Mutating an antibody Fv against a LysR family transcriptional regulator

The target, a sequence from an Enterobacteriaceae LysR family regulator: AQQNILALLHTFETAALHMSFTKAATTLSLTQGAVSQRMRSLESMLGFRLFIRMTRKLQLTDEGERLLSVLAFSLKRISDE

The starting antibody: VH: EVKLLESGPGLVAPSESLSITCTISGFERTYGGVSWIRQPPGKGLEWLGVIYSRGYKAFNSLFKSRLSITRDNSKSQVFLEMDSLQTDDTAMYYCAKMIIVQYNSYWGQGTSVTVSS VL: EIVMTQSPKFMSTSIGDRVNITCKATQNVGQYLTWYQQKPGQSPQALIFLTSKRATGVPARFTGSGSGTDFTLTINNVKSEDLADYFCLQQFSLTPTFGSGTKLEIK

Folding the sequences together gives this model.
């Protein structure tokens, strides 16, 4: 079934705020593999990469940083409704 | 290593326009947009606006009517233009990559602009 | 617009002391709070991002805490090289805003 895009975006924000797919997985009660697969699915739906894998660091692409800045405000508004 | 360097006019007469160039060099990998920030002498930092690699822009509402931010990707340059300068626009002007996930800082050294007759 | 109010505006302290600098936002900014250090004659450098995460190379004596509207930068065991201005920045909204700044002087 199609994943809810809001759930994928929430997973993205959680991963970025923790800087770690493993820590995001713990927060979301998912496996690290499930978080990673959600991020690949989101990237496929958007048509661009959100993350850069560097030696032990998780970093965002330019597109990932822009998305995070928009989501910070937008998800807070939705949550407050 | 990403480096940013500002180049501007130094001295501008009141009511004239300012144009500053930010030249970006080093790795082509980018994290976030390029922002402009200014700092009047002895005072705090003031965010002016941002442009992203795909051309999206946002501006501080206090300056929006006087600012233009553009980019030339072929030259790896971002441009700030500000109209109708007054003496209180005297400041150090910086370009920076002000990303959220900020393991490293990427700020230019700044360029000083004085607005005086 | 989200206004960020820092206190104190100035602080004079001695080597070895513990310093707290606060930043208060006019609305909830979640965890989207960054602390910058600006040493005399230099550009700002990130110290802490996402409220509590240290930038690369930042000593563990710098810690960040808080959430929502109230945030603190703590400097433990102040050293002479900590003489600087310190600024918070909210990055929650599409138009980030800096705090008013804190000047730290070392006696």
């Amino acid at each position: 079934a199609q994943q809810n895009i809001l759930a994928l975006l929430h997973t993205f924000e959680t991963a970025a705020l923790h800087m770690s797919f493993t820590k995001a997985a713990t927060t979301l009660s998912l496996t690290q593999g499930a978080v990673s697969q959600r991020m690949r699915s989101l990237e496929s739906m958007l048509g661009f990469r959100l993350f850069i894998r560097m030696t032990r660091k998780l970093q965002l692409t330019d597109e990932g940083e822009r998305l995070l800045s928009v989501l910070a405000f937008s998800l807070k508004r939705i949550s407050d409704e | 290593e990403v480096k940013l360097l500002e180049s501007g006019p130094g001295l501008v007469a009141p009511s004239e326009s300012l144009s500053i160039t930010c030249t970006i060099s080093g790795f082509e990998r980018t994290y976030g947009g390029v922002s402009w920030i200014r700092q009047p002498p002895g005072k705090g930092l003031e965010w002016l606006g941002v442009i992203y690699s795909r051309g999206y822009k946002a501006f501080n509402s206090l300056f929006k009517s006087r600012l233009s931010i553009t980019r030339d990707n072929s030259k790896s340059q971002v441009f700030l233009e500000m109209d109708s300068l007054q003496t209180d626009d005297t400041a150090m002007y910086y370009c920076a990559k002000m990303i959220i996930v900020q393991y490293n800082s990427y700020w230019g050294q700044g360029t000083s602009v004085t607005v005086s007759s | 617009e989200i206004v960020m109010t820092q206190s104190p505006k100035f602080m004079s302290t001695s080597i070895g002391d513990r310093v707290n600098i606060t930043c208060k936002a006019t609305q909830n900014v979640g965890q989207y709070l960054t602390w910058y250090q600006q040493k005399p004659g230099q550009s700002p450098q990130a110290l802490i991002f996402l409220t509590s995460k240290r930038a690369t190379g930042v000593p563990a004596r710098f810690t960040g805490s808080g959430s929502g509207t109230d945030f603190t930068l703590t400097i433990n065991n102040v050293k002479s090289e900590d003489l600087a201005d310190y600024f918070c920045l909210q990055q929650f909204s599409l138009t980030p805003t800096f705090g008013s700044g804190t000047k730290l002087e070392i006696k």

The site spans helical residues around Glu13 and Leu17, the loop residue Met19, a strand at Gln59 and Leu60, and a helical stretch from Asp62 to Lys76. Target residues carry no prefix, while H: and L: mark the antibody's heavy and light chains, each numbered sequentially. All structures and outcomes here are computed, not measured, and real binding may differ. Each step mutates the reference, the best design so far, which changes only when a variant beats it.

Does H:Y52D/L:F92D push affinity up or down? Down, by prediction. In the reference, H:Tyr52 rests against Arg66, and L:Phe92 against Ala72, Phe73 and Lys76. The variant cannot be placed reliably. Although Arg66 and Lys76 are positively charged, small carboxylates probably replace the broad ring surfaces poorly.

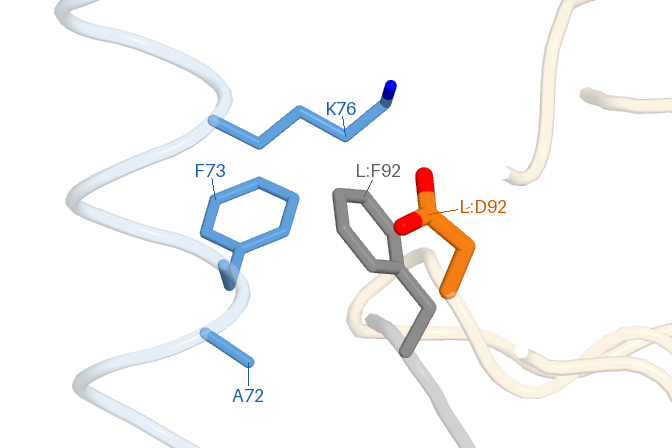
L:F92D beside Ala72, Phe73 and Lys76, with the old side chain gray, the new one orange and target residues blue, as in all close-ups. The close-ups each come from a single predicted structure, whose polar contacts are dashed; the text goes by what most predictions agree on, which may be fewer bonds.

Is H:T30K/L:L50F favourable or unfavourable for binding? Unfavourable, the model predicts. H:Thr30 only grazes Asp62, while L:Leu50 makes a hydrophobic contact with Leu17. A rigid ring might crowd that spot, but without a dependable structure for the variant, the cause stays open.

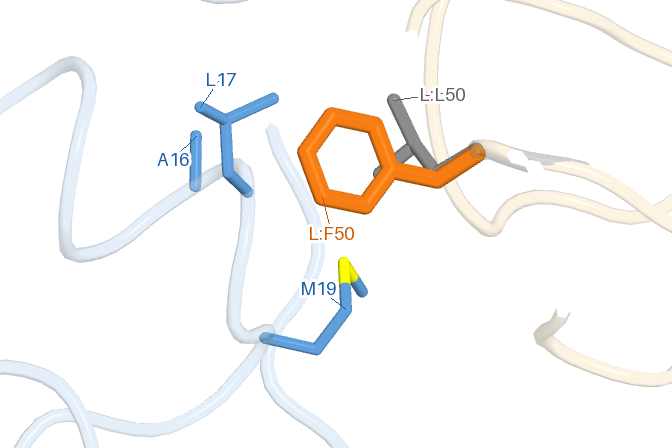
L:L50F laid onto the reference pose, near Ala16, Leu17 and Met19.

If we swap in H:G32S/L:Y32V/L:F92I, does the antibody hold on any differently? Yes, it is expected to lose hold. The reference hydrogen-bonds to Asp62 through the H:Gly32 backbone and to Glu13 through L:Tyr32, which also meets Leu17, Leu68 and Ala72. No clear binding mode emerges, perhaps because two large rings give way to shorter, branched side chains.

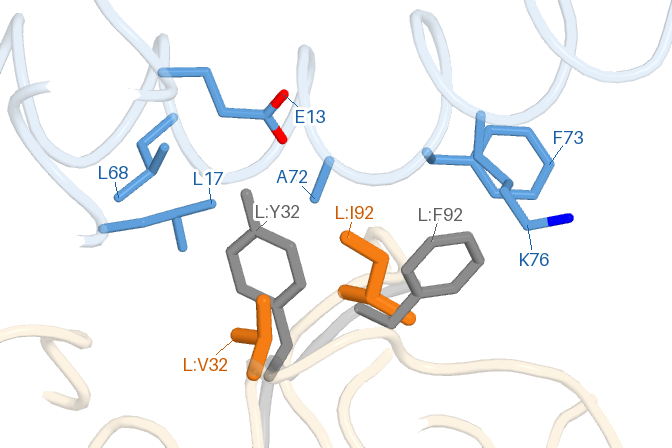
L:F92I and L:Y32V laid onto the reference pose, with Glu13, Leu17, Leu68, Ala72, Phe73 and Lys76.

What does H:R29I/H:T30Y/H:Y103F do to the strength of the complex? It weakens it, in the prediction. H:Arg29 lies against Ile52, H:Thr30 skims Asp62, and H:Tyr103 contacts Met19, Lys57 and Gln59. The variant's placement is too uncertain for contacts to explain the loss.

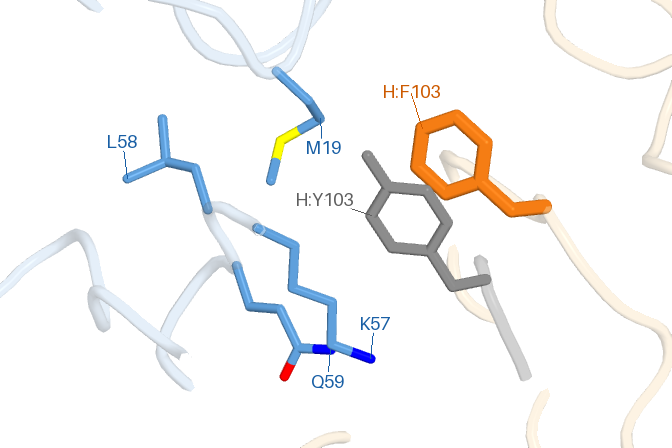
H:Y103F with Met19, Lys57, Leu58 and Gln59.

Does H:Y52W hurt binding? No, it is predicted to help greatly. This CDR-H2 tyrosine leans on Arg66, whereas tryptophan covers Glu65 too. The wider ring probably buries more of their side chains, outweighing the loss of backbone hydrogen bonds from H:Ile100 and H:Val101 to Glu65 and of the H:Tyr103 contact with Lys57. The variant becomes the reference.

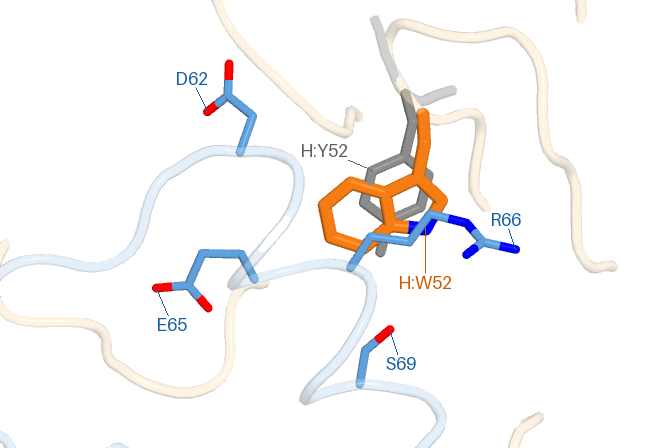
H:Y52W with Asp62, Glu65, Arg66 and Ser69.

Is it correct that H:I99S/H:I100Y/L:K53N outperforms the reference? Incorrect; its computed binding is weaker. H:Ser99 hardly reaches Glu65, which the isoleucine lay against. H:Tyr100 keeps Ser69 and gains a backbone hydrogen bond to Glu65, but gives up Leu68. L:Asn53, like the lysine, just brushes Leu17. Lost nonpolar contact in CDR-H3 is a plausible cost.

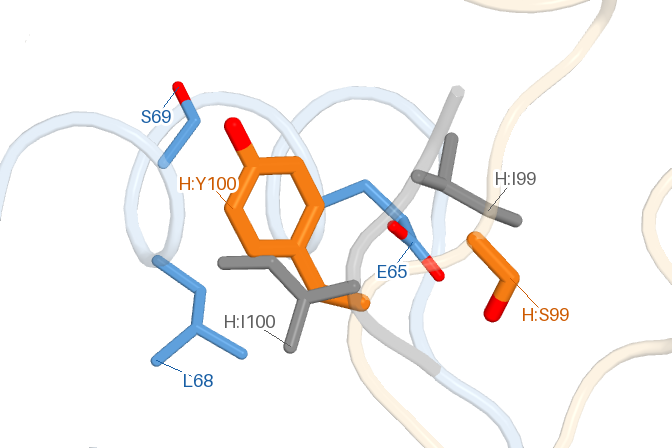
H:I100Y and H:I99S with Glu65, Leu68 and Ser69.

Which way does H:G32H/L:Q31V move affinity? Up, according to the model. L:Val31 settles against Leu17, which glutamine only skirted, a sensible pairing of hydrophobic groups. H:His32 lightly meets Asp62 and Glu65, where glycine grazed Asp62. Elsewhere, H:Val101 gains Leu68, H:Gln102 gains Met19 and the H:Ser53 backbone bonds to Asp62, while H:Ile99 leaves Glu65. Both mutations are carried forward, their separate shares unknown.

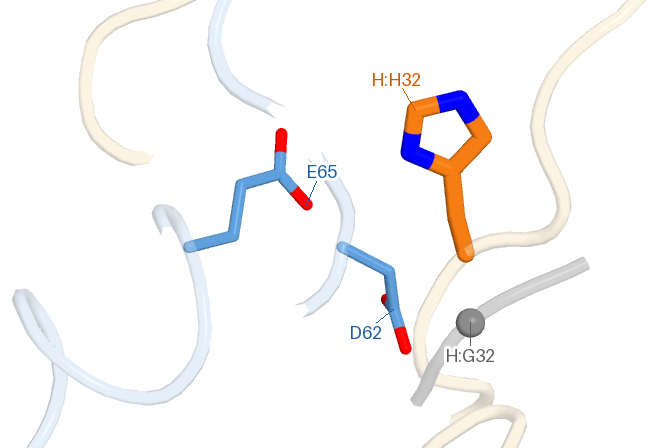
H:G32H with Asp62 and Glu65.

State whether H:K97R/H:Y103E is favourable or unfavourable. It is modelled as unfavourable. Arginine preserves the salt bridge from H:Lys97 to Glu65, and neither H:Tyr103 nor its replacement has a stable contact. The damage seems indirect: H:Gln102 loses Met19 and Leu60, including its hydrogen bond to the Leu60 backbone.

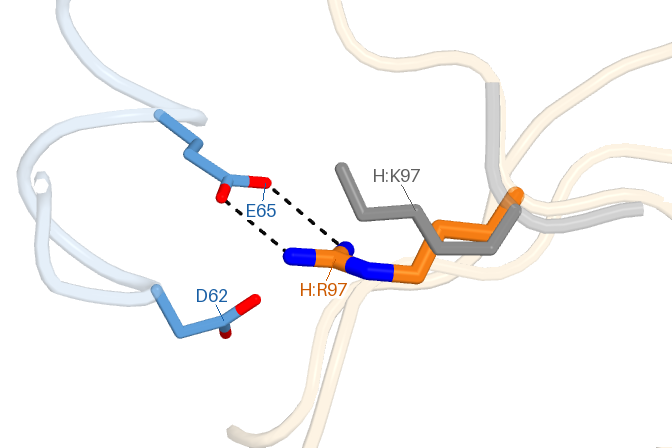
H:K97R with Asp62 and Glu65.

With H:Y31F/H:V101F/L:K53E, does the grip on the target change? Yes, the predicted grip is far weaker, and no reliable pose is found. In the reference, H:Tyr31 is marginal to Asp62, L:Lys53 bonds to the Leu17 backbone, and H:Val101 nestles among Leu17, Met19, Leu60 and Leu68. Phenylalanine may overfill that hydrophobic patch, and glutamate cannot donate the lysine's hydrogen bond.

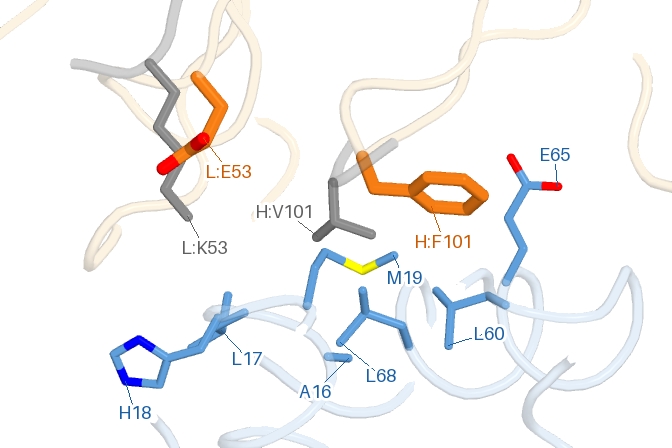
H:V101F and L:K53E with Ala16, Leu17, His18, Met19, Leu60, Glu65 and Leu68.

What does H:Y103R/L:Y32W/L:F92A do to the complex? It is expected to weaken it greatly. L:Trp32 retains Leu17 and Ala72 and adds Leu68, but lacks the tyrosine's hydrogen bond to Glu13. L:Ala92 scarcely reaches Ala72 and Phe73 and loses Lys76. H:Arg103 stays disengaged, like its predecessor, so the light-chain losses are the likelier causes.

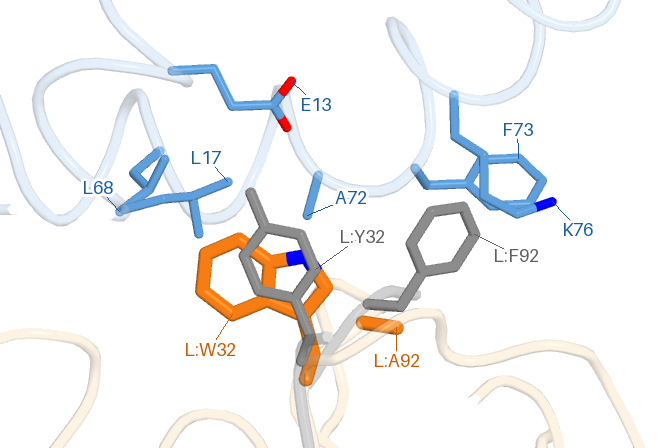
L:Y32W and L:F92A with Glu13, Leu17, Leu68, Ala72, Phe73 and Lys76.

Does H:V101T/H:Q102S/L:L94Q hurt binding? Yes, badly, by prediction. H:Thr101 hydrogen-bonds to Glu65 but loses Leu17 and Leu68. H:Ser102 drops all the glutamine's contacts, including its bonds to Glu65 and the Leu60 backbone, and L:Gln94 keeps Val70 but not Phe73. The H:Lys97 salt bridge also disappears. Despite some gains elsewhere, polar groups seem ill suited to the hydrophobic spots, and serine too short.

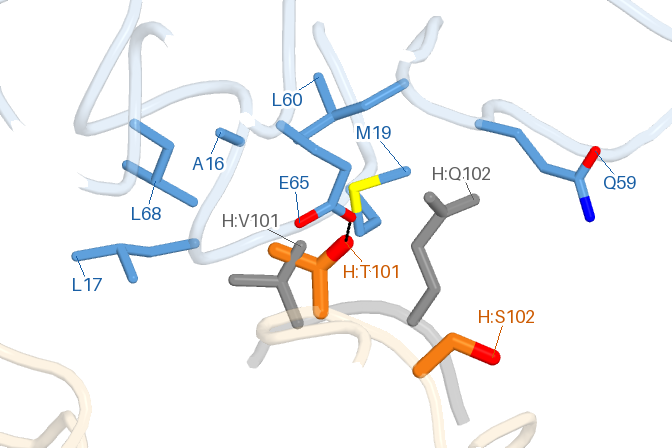
H:V101T and H:Q102S with Ala16, Leu17, Met19, Gln59, Leu60, Glu65 and Leu68.

Is it correct that H:S53G/H:I99T/L:T51V outperforms the reference? Correct, as modelled. H:Gly53 keeps the backbone hydrogen bond to Asp62 but sheds the serine's other contacts there. H:Thr99 grazes Glu65, where isoleucine had no lasting contact, and L:Val51, like the threonine, has no steady partner. H:Gln102 loses Met19, and L:Lys53 its bond to Leu17. These contacts do not explain the gain, but all three mutations join the reference.

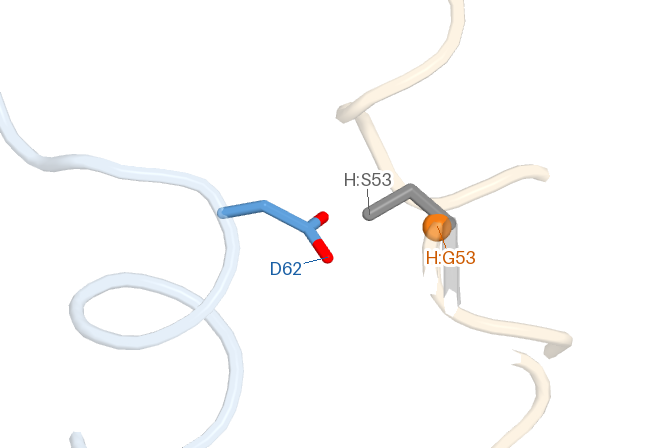
H:S53G with Asp62.

Does L:Y32L send affinity up or down? Sharply down, the model predicts. Leucine cannot hydrogen-bond to Glu13 and only brushes Leu17 and Ala72, and neighbouring L:Val31 loses Leu17 too. This lone mutation suggests that hydrophobicity is not enough at this CDR-L1 position, which seems to need tyrosine's reach and hydroxyl.

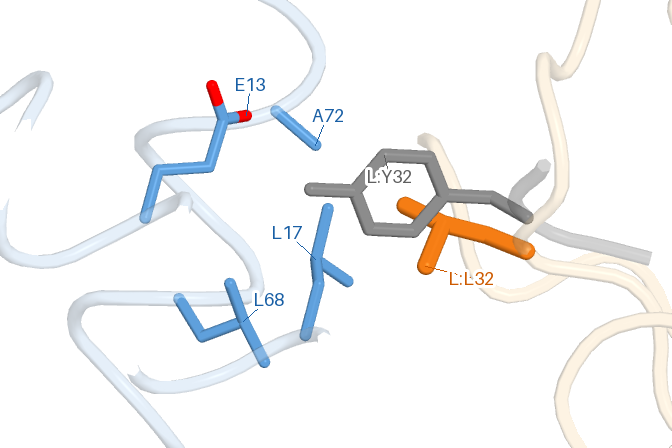
L:Y32L with Glu13, Leu17, Leu68 and Ala72.

Is H:Q102F favourable or unfavourable? Unfavourable, in the computed complex. The glutamine amide hydrogen-bonds to Glu65 and the Leu60 backbone, whereas phenylalanine can do neither and merely skims Met19. H:Val101 loses Leu60 and L:Val31 loses Leu17. New contacts from H:Thr99 and H:Tyr103 apparently fail to compensate.

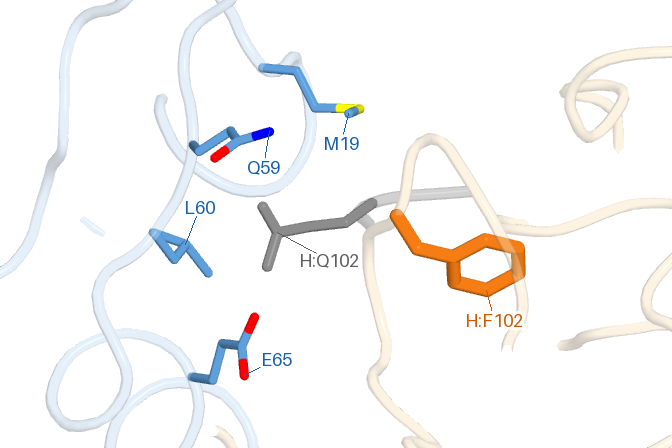
H:Q102F with Met19, Gln59, Leu60 and Glu65.

If we swap in H:K97S, does the antibody hold on differently? Yes, it is predicted to loosen. Short, neutral serine loses the salt bridge to Glu65 and finds no other partner. H:Arg29 gains Ile52 and H:Thr99 gains Glu65, but the charge pair appears to be worth more.

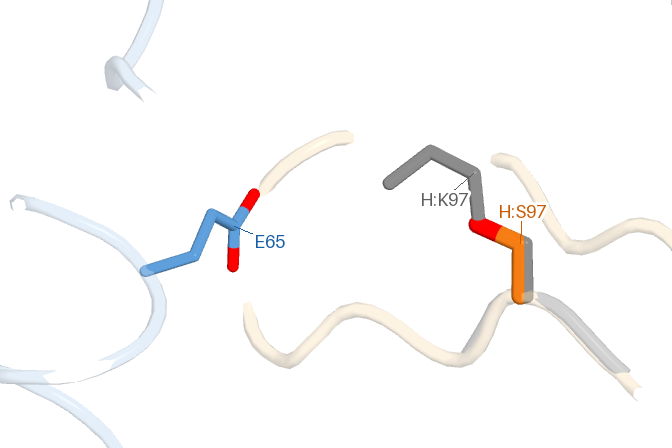
H:K97S with Glu65.

What does L:Y32M/L:S93Y do to the strength of the complex? The modelled complex is much weaker. L:Met32 keeps only Ala72, giving up Glu13 and Leu17, and L:Val31 again loses Leu17. L:Tyr93 rests on Phe73, which serine hardly reached, but this evidently cannot offset the missing tyrosine in CDR-L1.

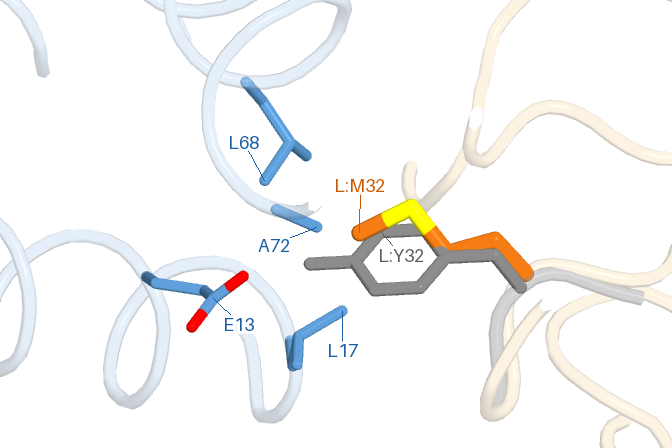
L:Y32M with Glu13, Leu17, Leu68 and Ala72.

Does H:I100T/L:Y32D hurt binding? Yes, the expected loss is large, and the variant has no trustworthy placement. Threonine offers less hydrophobic surface to Leu68 than H:Ile100 does. Aspartate removes the ring that meets Leu17 and Ala72, and may also repel Glu13.

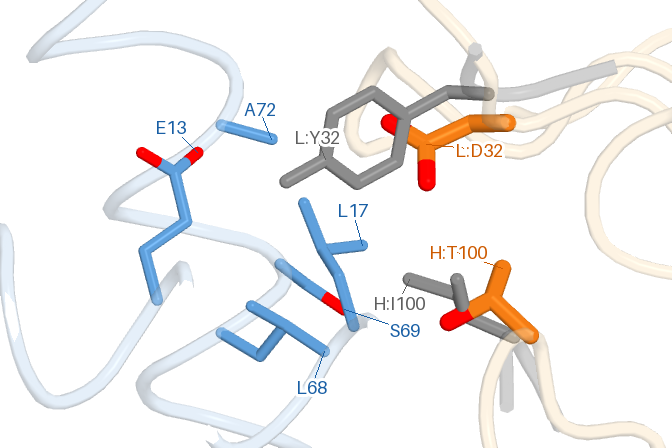
L:Y32D and H:I100T with Glu13, Leu17, Leu68, Ser69 and Ala72.

Is it correct that H:H32N/H:R54K/H:Q102W outperforms the reference? Incorrect; its predicted binding falls far short. H:Asn32 engages Asp62 more closely than histidine, with a backbone hydrogen bond, but H:Lys54 loses the arginine's salt bridge to Glu63. H:Trp102 trades the glutamine's hydrogen bonds for contact with Met19, and H:Val101 loses Leu17, Leu60 and Leu68, perhaps displaced by its bulky neighbour.

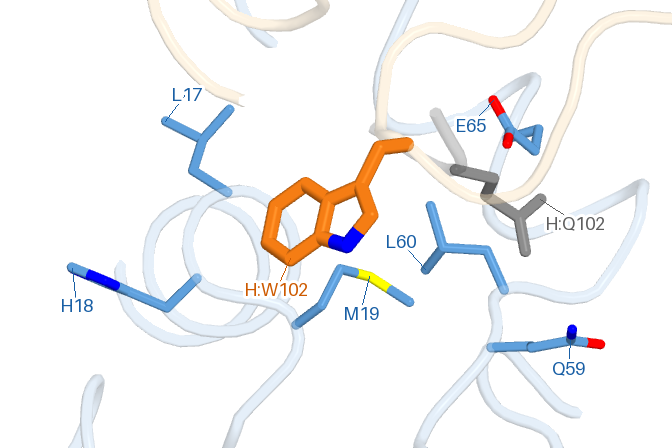
H:Q102W with Leu17, His18, Met19, Gln59, Leu60 and Glu65.

The best design overall carries H:G32H/H:Y52W/H:S53G/H:I99T/L:Q31V/L:T51V. It has a confidently modelled interface and is predicted to bind far better than the start.

Its sequence: VH: EVKLLESGPGLVAPSESLSITCTISGFERTYHGVSWIRQPPGKGLEWLGVIWGRGYKAFNSLFKSRLSITRDNSKSQVFLEMDSLQTDDTAMYYCAKMTIVQYNSYWGQGTSVTVSS VL: EIVMTQSPKFMSTSIGDRVNITCKATQNVGVYLTWYQQKPGQSPQALIFLVSKRATGVPARFTGSGSGTDFTLTINNVKSEDLADYFCLQQFSLTPTFGSGTKLEIK

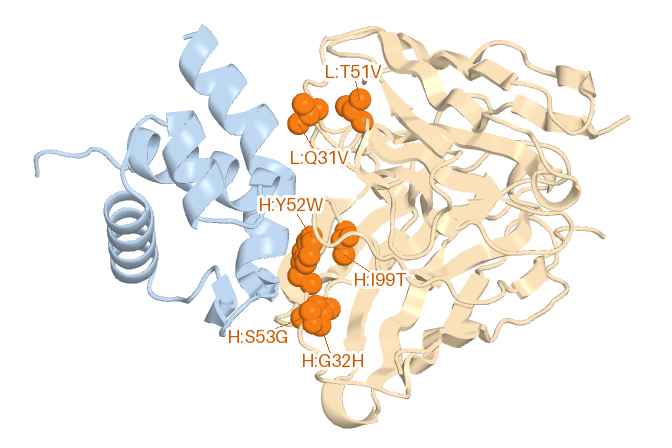
The final complex, with the target pale blue, the antibody pale orange and side chains that differ from the start as orange spheres.

The predictions favour three aromatic anchors: H:Trp52 across Glu65, Arg66 and Ser69; L:Tyr32 against Leu17 and Ala72, with a hydrogen bond to Glu13; and L:Phe92 against Ala72, Phe73 and Lys76. Single mutations support the first two, while L:Phe92 is only changed in combination.

The target's hydrophobic surface appears to want aliphatic partners: H:Val101 among Leu17, Met19, Leu60 and Leu68, H:Ile100 at Leu68, L:Val31 and L:Leu50 at Leu17, and L:Leu94 at Val70 and Phe73. Its acidic stretch favours positive charges and hydrogen-bond donors: H:Lys97 for Glu65, H:Arg54 for Glu63, H:Gln102 for Glu65 and the Leu60 backbone, and the backbones of H:Gly33 and H:Gly53 for Asp62.

The predictions argue against replacing L:Tyr32, even with another hydrophobic residue, against trading H:Gln102 for a ring or a short side chain, and against removing the charge of H:Lys97. Less directly, they discourage shrinking L:Phe92 or making H:Val101 bulkier or more polar.